# Fitting an antibody Fv to a DUF882 protein

This site on a bacterial DUF882 domain-containing protein mixes charged side chains with aromatic and aliphatic ones. A binder has to cover the greasy parts without stranding a charge or burying a polar group with no partner. All structures and binding effects here are inferred by computation, not observed.

Target: MGNISKNFSRAEFACHCGCGYDEVSFALASALQKLRGRIGKPIVVISGCRCAKHNRAVGGAKSSQHLRGTAADVVAPGITLFELFNHALEIPEFSRGGIGIYPGRFLHLDVRGRPARWSYGGLTFPAALAKIQIDSAPLAGFVGPQGK

Starting Fv: VH: DVQLQESGPSLVKPSQTLSLTCSVTGDSVLSGDWSWIRKFPGNRLEYMGYVFYEGFAFYNPSLKSRISITRDTSKNQYYLDLNSVTTEDTATYYCANLLKGYWGQGTLVTVSA VL: DIVLTQSPATLSVTPGNSVSLSCRASQSILKDLHWYQQKSHESPRLLIKYASTLLSGIPSRFSGSGSGTDFTLSINSVETEDFGMYFCQQDLRTPSTFGGGTKLEIK

A model of the two together, with the target as the first chain:
């Protein structure tokens, strides 16, 4: 049992700079719990809340939803990013919110309240979607956050 | 103006760990992908792996868990550790940010007894 | 792993003439193909990303085309500074791989 939902604890969303910012929104945590229930496998939060300093250091946008505790970068071990994307589209908060595809890495999911679609690495969103559909291999060589 | 500079030993004995440092100026090692690529004698390039955003990393399976790529944000550096080297690991090693088009100068590492 | 086959291995050209360099993938990589130049004693330099997108600062005499398995780097009116090695790279399928290179040399 997590401390903010069945499968999620506040600490999983804490800013990685160590500042202590962990004020994840209920809307995001609730949407992630719905997604977790749908896929039936653990979701790993790669990045959740970011303070302004850390957001700038990682090259995040000035208006990033991570600053507001309304976004998470996630993977689900054992399923592909394409499968995770399709499941996320079935969660109203994510289908009406932001989805960013980071091929070979993770999905950005947020609850900004309006649709936004983008991709990392200079790809258009349709091209990134095609890429994660074709490269269906699990994240080979992926060691995850913190190197543990 | 972004510069990447490799440093480390030019000669390593078989079975030892090859350890290289990439020093980055003009950009943050937290921002984007920071890779290691090597060029063997005969001009064959191999993509070794990268470290990305929040400590996420990828390693080429061909390196069979011998590889580790890490970073130190306080020094703005990232590192390659390649364990249990053999003469087949002799190559010029480059640090790079491929998406931004940055490459280091390259450093030749020779593995010999 | 995706094998990228570059041809020819060596291409001799008189400055002012135009050339085309080939990169063929062992299976479809869509447009996830990138071109690099490496001159003697220098590091590689990215010229073109995603088959056809020319990077800022690269002369317009360079262009790229192709999709799927067949890709071409074209240089219109080769200049003396263009001689060196050219590599293609795919990043669609893990792990990312490079071609064996084409040496562009003065005739």
């Amino acid at each position: 049992m997590g401390n903010i939902s069945k499968n999620f604890s506040r600490a999983e969303f804490a800013c990685h700079c160590g500042c202590g910012y962990d004020e994840v929104s209920f809307a995001l945590a609730s949407a992630l719990q719905k997604l977790r229930g749908r896929i039936g496998k653990p979701i790993v939060v790669i990045s959740g809340c970011r303070c302004a300093k850390h957001n700038r250091a990682v090259g995040g946008a000035k208006s990033s939803q991570h600053l507001r505790g309304t976004a998470a970068d996630v993977v689900a071990p054992g399923i592909t990013l394409f499968e995770l994307f399709n499941h996320a589209l079935e969660i109203p908060e994510f289908s009406r919110g932001g989805i960013g595809i980071y091929p070979g890495r993770f999905l950005h999911l947020d609850v900004r309240g309006r649709p936004a679609r983008w991709s990392y690495g200079g790809l258009t969103f349709p091209a990134a979607l095609a890429k994660i559909q074709i490269d269906s291999a699990p994240l080979a060589g992926f060691v995850g956050p913190q190197g543990k | 103006d972004v510069q990447l500079q490799e440093s480390g030993p030019s000669l390593v004995k078989p079975s030892q760990t090859l350890s290289l440092t990439c020093s980055v100026t003009g950009d943050s090692v937290l921002s984007g992908d920071w890779s290691w690529i090597r060029k063997f004698p005969g001009n064959r390039l191999e993509y070794m792996g990268y470290v990305f955003y929040e400590g996420f990393a990828f390693y080429n399976p061909s390196l069979k868990s011998r590889i580790s790529i890490t970073r130190d944000t306080s020094k703005n550096q990232y590192y390659l550790d390649l364990n249990s080297v053999t003469t087949e690991d002799t190559a010029t090693y480059y640090c790079a940010n491929l998406l931004k088009g940055y490459w280091g100068q390259g450093t030749l590492v020779t593995v010999s007894a | 792993d995706i094998v990228l086959t570059q041809s020819p291995a060596t291409l001799s050209v008189t400055p002012g003439n135009s050339v085309s360099l080939s990169c063929r993938a062992s299976q479809s990589i869509l447009k996830d193909l990138h071109w690099y130049q490496q001159k003697s004693h220098e590091s590689p330099r990215l010229l073109i990303k995603y088959a056809s997108t020319l990077l800022s600062g690269i002369p317009s005499r360079f262009s790229g085309s192709g999709s799927g398995t067949d890709f071409t780097l074209s240089i219109n009116s080769v200049e003396t500074e263009d001689f060196g090695m050219y590599f293609c790279q795919q990043d669609l399928r893990t792990p990312s791989t490079f071609g064996g290179g084409t040496k562009l040399e003065i005739k």

Numbering is sequential along each chain. Binder residues carry VH or VL, and unprefixed ones belong to the target. Each design is built on, and compared with, the best design so far.

## The heavy-chain loops and CDR-L2

The first design combines VH S31I, VH F56P and VL Y50T. The serine grazes target A57 to G59, the phenylalanine rests on F142, and the tyrosine covers L123 and hydrogen-bonds to the G121 backbone. The model suggests affinity stays about where it was, so the start is kept. Isoleucine reaches V58 and G59, proline meets I46, F142 and V143, and threonine loses touch. Gains and losses may cancel.

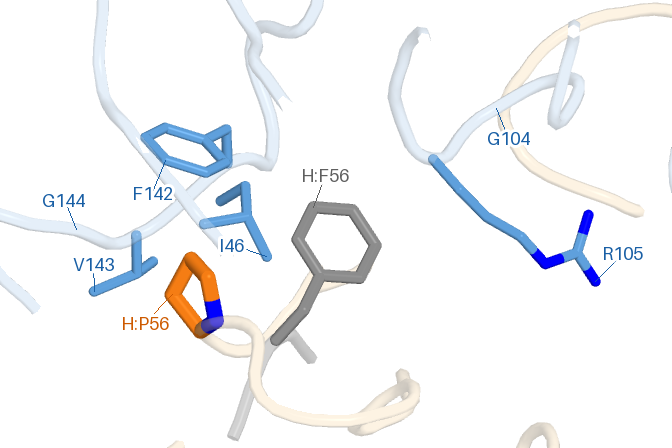
VH F56P near target I46, F142 and V143, with the old side chain gray, the new one orange and target residues blue. Only one of the repeated predictions is pictured each time, with dashes for its possible hydrogen bonds; the text counts only contacts that most of the models share.

VH G55K replaces a glycine skimming target G144 to Q146, while VL Y50M replaces that same tyrosine on L123. My read of the prediction is a gain in affinity, and both carry forward. Lysine lies against F142 and V143, taking over the V143 backbone hydrogen bond from VH A57, and methionine keeps L123 covered. No salt bridge appears for the lysine, so any contribution probably comes from shape.

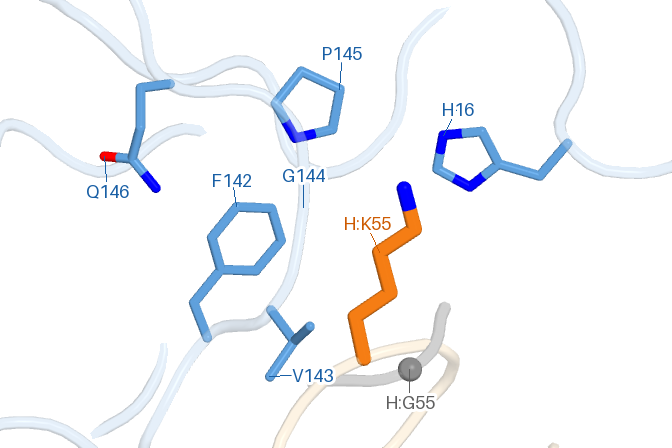
VH G55K beside target F142 to Q146.

Next come VH S31A, VH Y53K and VH L99V. The serine is peripheral, the leucine sits on target Y120 and G121, and the tyrosine packs among I46, V58 and F106 while hydrogen-bonding to S47, R50 and D73. The model says binding is roughly unchanged, so none is adopted. Alanine and valine keep their predecessors' neighbors, but lysine gives up the tyrosine's network and sits near positive R50. The contacts don't explain why this costs so little.

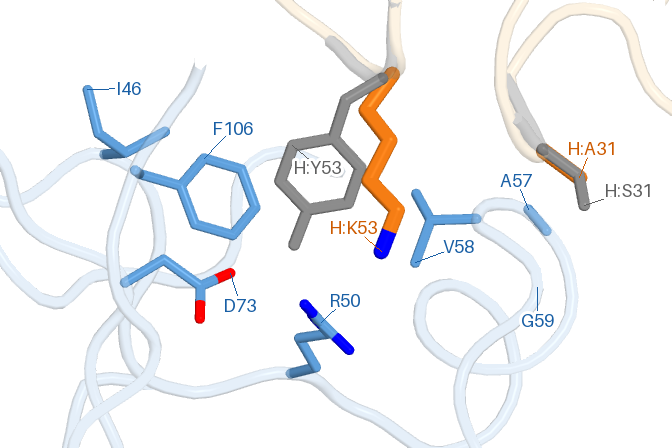
VH Y53K and VH S31A with target R50, V58, D73 and F106.

VH S28I changes a serine hydrogen-bonded to the target A57 backbone, and VH F52E changes a ring nestled against Y102, R105, F106 and Y120. Checked in silico, this looks like a big downgrade. The complex cannot be placed reliably, so I can only guess that burying a carboxylate among aromatics, or losing the serine hydroxyl, is costly.

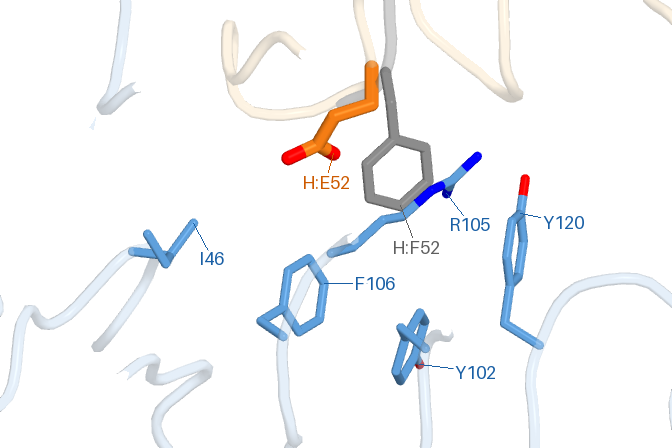
VH F52E with target Y102, R105, F106 and Y120.

Now take VH Y50G, VH A57S and VL L30K. The tyrosine packs against and hydrogen-bonds to target R105, the alanine pairs with the G141 backbone, and the leucine brushes A130 and I134. The predicted effect is strongly unfavorable. Lysine reaches I134, but glycine contacts nothing consistently and serine loses the backbone pairing. Removing the ring beside R105 is a plausible cause.

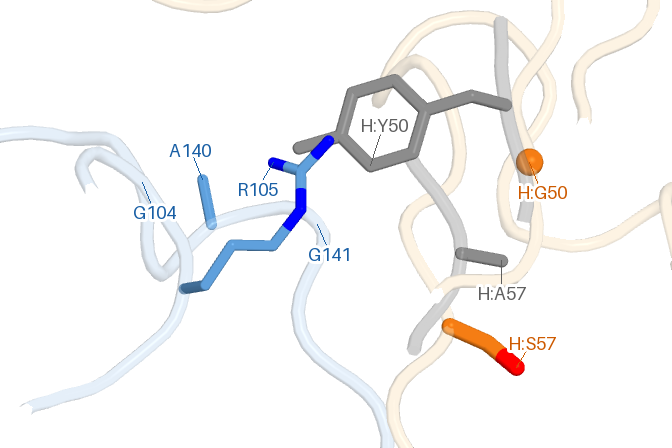
VH A57S and VH Y50G near target R105, A140 and G141.

## CDR-H1 and its neighbors

VH S28D and VH L30I alter the serine bonded to target A57 and the leucine lying on A57 and V58. The model suggests lower affinity than before. Isoleucine keeps both neighbors, but aspartate loses the hydrogen bond, perhaps because a carboxylate cannot donate one as a hydroxyl can.

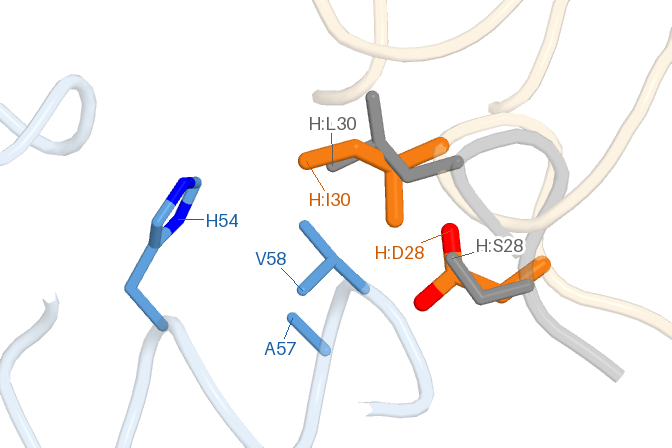
VH L30I and VH S28D beside target H54, A57 and V58.

VH D33E lengthens an acid that salt-bridges to target R105 and both bonds to and packs on Y120. It comes with VL L30R, replacing the leucine near I134. I read the prediction as no real difference, and neither is kept. Glutamate retains the salt bridge and a Y120 hydrogen bond but loses the packing, while arginine leans on I134. Preserving the charge pair may be what matters.

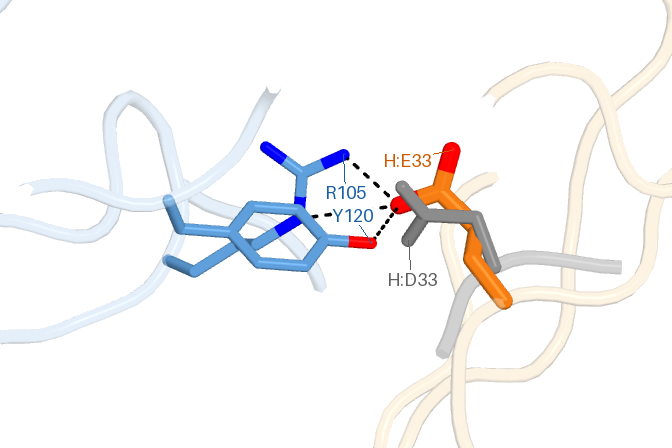
VH D33E with target R105 and Y120.

VH Y53E replaces the tyrosine bonded to target S47, R50 and D73, and VL R93Y replaces an arginine grazing I134 and D135. The model says the interface weakens sharply. The new tyrosine packs on both those residues, but glutamate keeps only I46 and approaches negative D73. Since lysine at this position came through without a net loss, repulsion from D73 seems a likelier culprit than the missing ring alone.

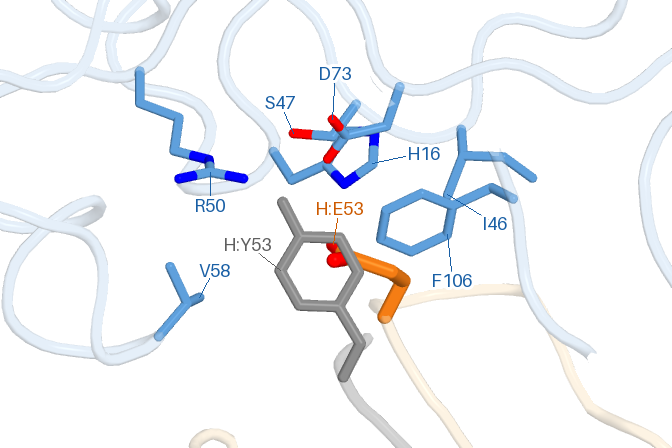
VH Y53E among target I46, R50, D73 and F106.

## CDR-H2 and the surrounding rim

VH F52H and VH F56L change two rings that share target R105 and F106. The first also touches Y102 and Y120, the second I46, A140 and F142. In silico this looks like an upgrade, and it becomes the best design so far. Histidine holds R105 and Y120, leucine keeps all its predecessor's partners except F142, and VH Y50 and VH F58 settle onto A140. Smaller side chains may let the loop seat better.

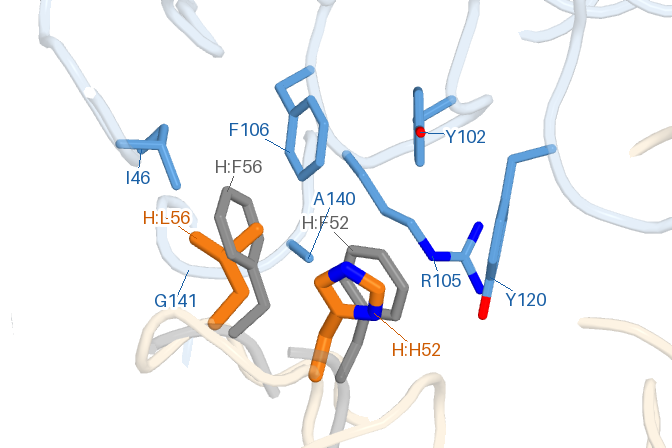
VH F56L and VH F52H near target I46, R105, F106 and Y120.

VH E54D shortens an acid that packs against and hydrogen-bonds to target H16, while VH L56F restores the ring where leucine touches I46, R105, F106 and A140. The computed effect is heavily unfavorable. The binder shifts, aspartate loses contact, and phenylalanine moves toward V44, F142, G144 and P145. Aspartate may simply be too short to reach H16.

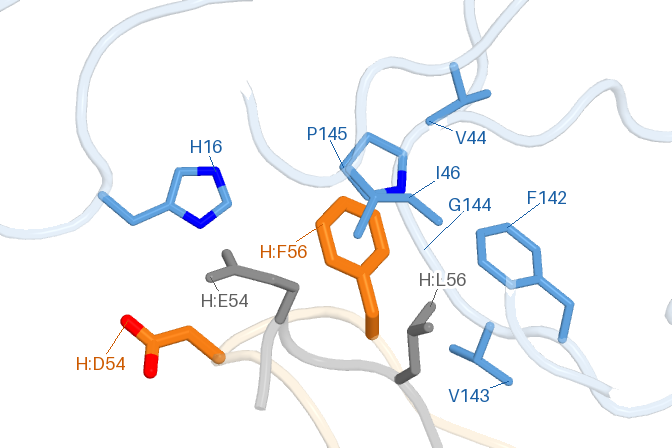
VH L56F and VH E54D with target H16, V44, I46 and F142.

The next design has VH Y50I, VH L99Y and VL K49Y. The tyrosine lies on target R105 and A140, the leucine on Y120 and G121, and the framework lysine has no stable partner. The model suggests far lower affinity and finds no trustworthy binding mode. Losing the ring at R105 or crowding Y120 could each be responsible.

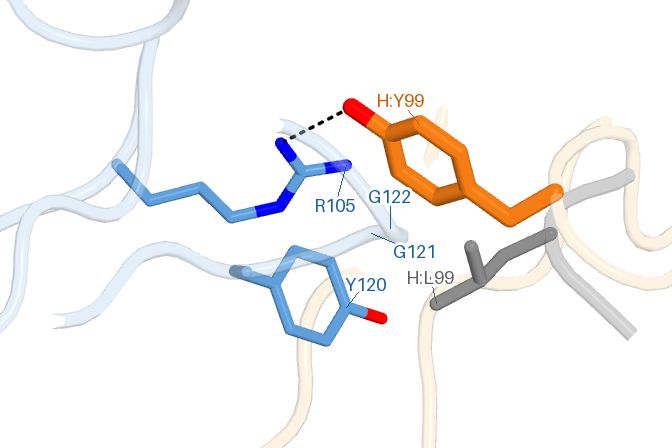
VH L99Y near target Y120, G121 and G122.

VH L30V shrinks the leucine on target A57 and V58, and VL L30W enlarges the one on I134. My read of the modelling is a large loss in affinity. Valine keeps its neighbors and tryptophan spreads across A127, A130, K131 and I134, yet VH S28 loses its bond to A57 and VH D33 loosens on Y120. Extra bulk at one edge may disturb contacts elsewhere.

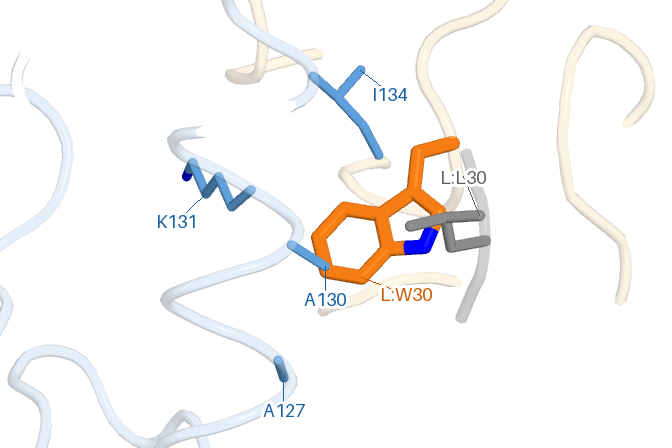
VL L30W against target A127, A130, K131 and I134.

VH L56G strips the side chain lying on target I46, R105, F106 and A140, while VH Y59T changes a tyrosine with no lasting contact. The model says the interface is much weaker. Neither new residue engages the target, and VH H52 stops packing on Y120. An unfilled hydrophobic patch is the natural suspect.

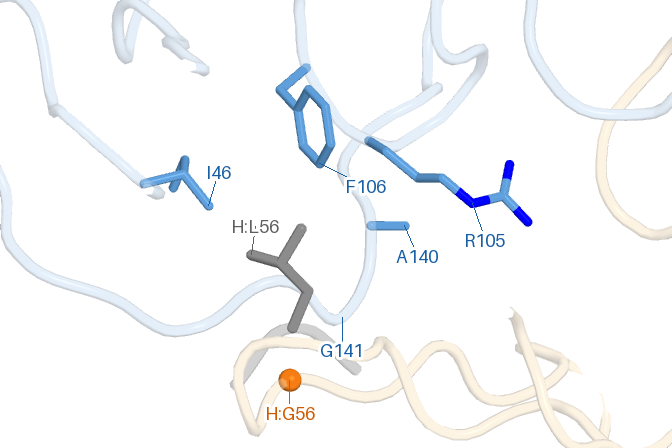
VH L56G with target I46, R105, F106 and A140.

## The light-chain loops and their heavy-chain partners

VH S31G changes the serine skirting target A57 to G59, and VL L92I changes a leucine against K131 and I134. Checked computationally, it looks like a major downgrade. Isoleucine keeps the same partners and glycine remains marginal, so local contacts explain little. VH S28 and VH D33 lose backbone-mediated hydrogen bonds, possibly because glycine loosens CDR-H1.

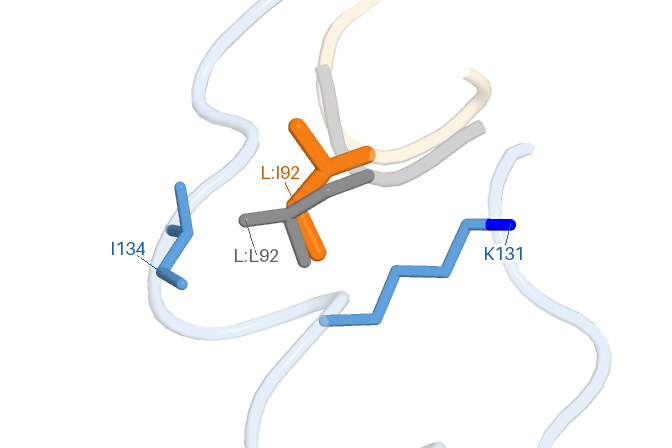
VL L92I beside target K131 and I134.

VH L56F, VL M50Y and VL L55E replace the leucine by target F106, the methionine on L123 and a leucine that makes no regular contact. The predicted effect on binding is unfavorable. Tyrosine regains the G121 bond and glutamate finds no partner. Phenylalanine trades F106 and A140 for F142, while VH A57 loses its G141 pairing, again hinting that leucine fits this spot better.

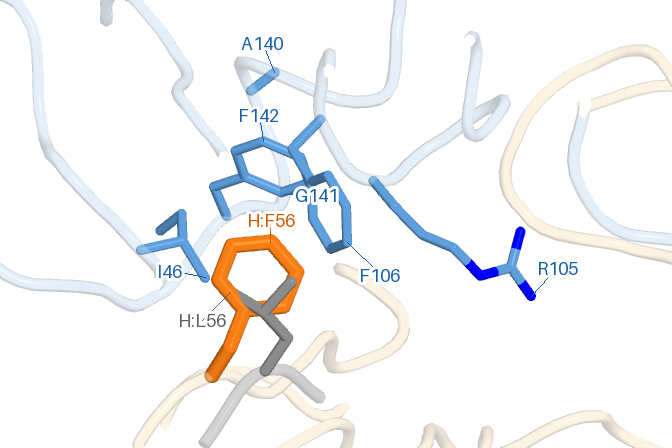
VH L56F among target I46, R105, F106 and F142.

VH H52M, VH A57L and VL M50F change the histidine on target R105 and Y120, the alanine paired with G141, and the methionine on L123. The model suggests higher affinity, and all three carry forward. The new methionine adds Y102 and F106, leucine preserves the backbone pairing, and phenylalanine covers G122 and L123. VH Y50 also regains its hydrogen bond to R105. Fuller nonpolar packing probably helps, though no mutation can be credited alone.

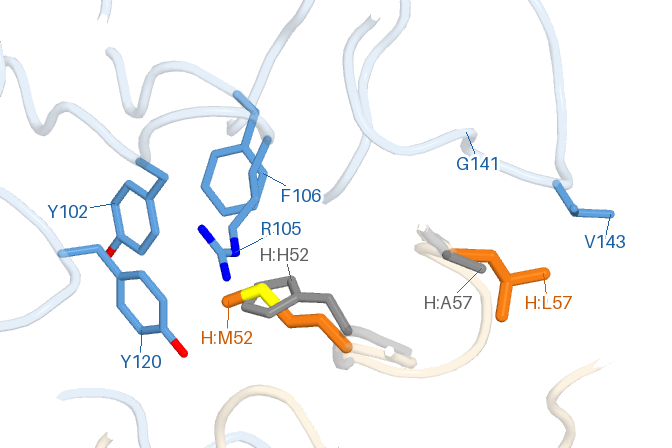
VH H52M and VH A57L with target Y102, R105, F106, Y120 and G141.

VH L30D puts an acid in place of the leucine on target A57 and V58, and VL R93K swaps the base resting on I134. I read the prediction as a steep loss in affinity. Lysine touches I134 and D135, but aspartate only skims the helix, probably because a charge is a poor match for alanine and valine.

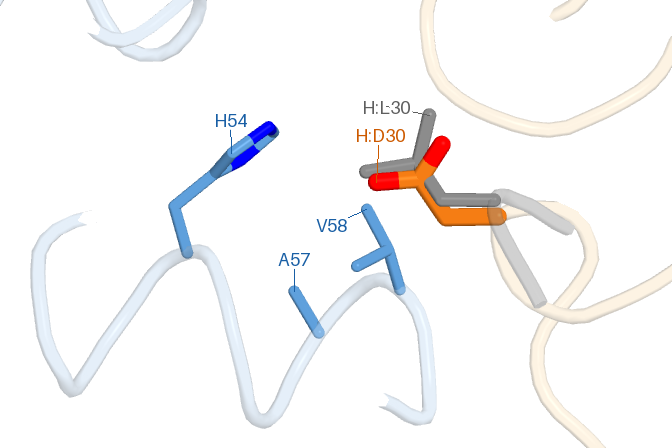
VH L30D near target H54, A57 and V58.

## The whole interface

The best design overall carries VH F52M, VH G55K, VH F56L, VH A57L and VL Y50F. It is predicted to bind far better than the start, with a confidently modelled interface.

Final Fv: VH: DVQLQESGPSLVKPSQTLSLTCSVTGDSVLSGDWSWIRKFPGNRLEYMGYVMYEKLLFYNPSLKSRISITRDTSKNQYYLDLNSVTTEDTATYYCANLLKGYWGQGTLVTVSA VL: DIVLTQSPATLSVTPGNSVSLSCRASQSILKDLHWYQQKSHESPRLLIKFASTLLSGIPSRFSGSGSGTDFTLSINSVETEDFGMYFCQQDLRTPSTFGGGTKLEIK

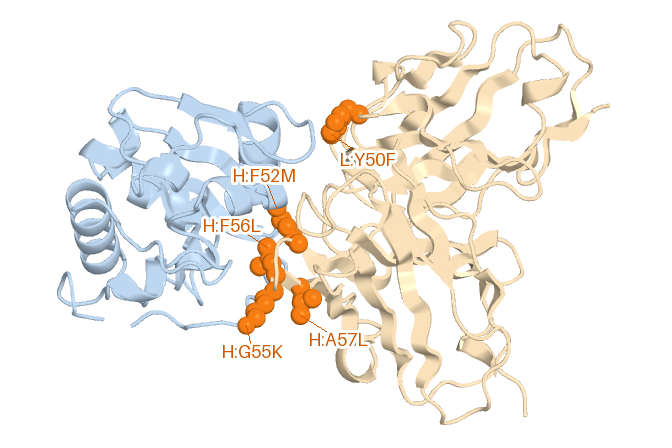
The final complex, with the target pale blue, the binder pale orange and side chains that differ from the start as orange spheres.

Most mutations came in groups, so individual preferences are inferences. Around target R105, F106 and Y120, the predictions favor an acid at VH 33, tyrosine at VH 50, methionine at VH 52 and modest aliphatic side chains at VH 56 and VH 99. They favor keeping VH Y53 by R50 and D73, VH E54 reaching H16, and the backbones of VH K55 and VH L57 paired with V143 and G141. Target A57 and V58 appear to suit VH S28's hydroxyl and VH L30's nonpolar side chain.

On the light chain, the favored design covers target L123 with VL F50, pairs K131 with VL D32 and VL D91, packs VL L92 on I134, and hydrogen-bonds VL T94 to D135. The predictions argue against acids at VH 28, VH 30, VH 52 or VH 53, glycine where a side chain fills the interface, and added bulk that comes at the expense of the central contacts.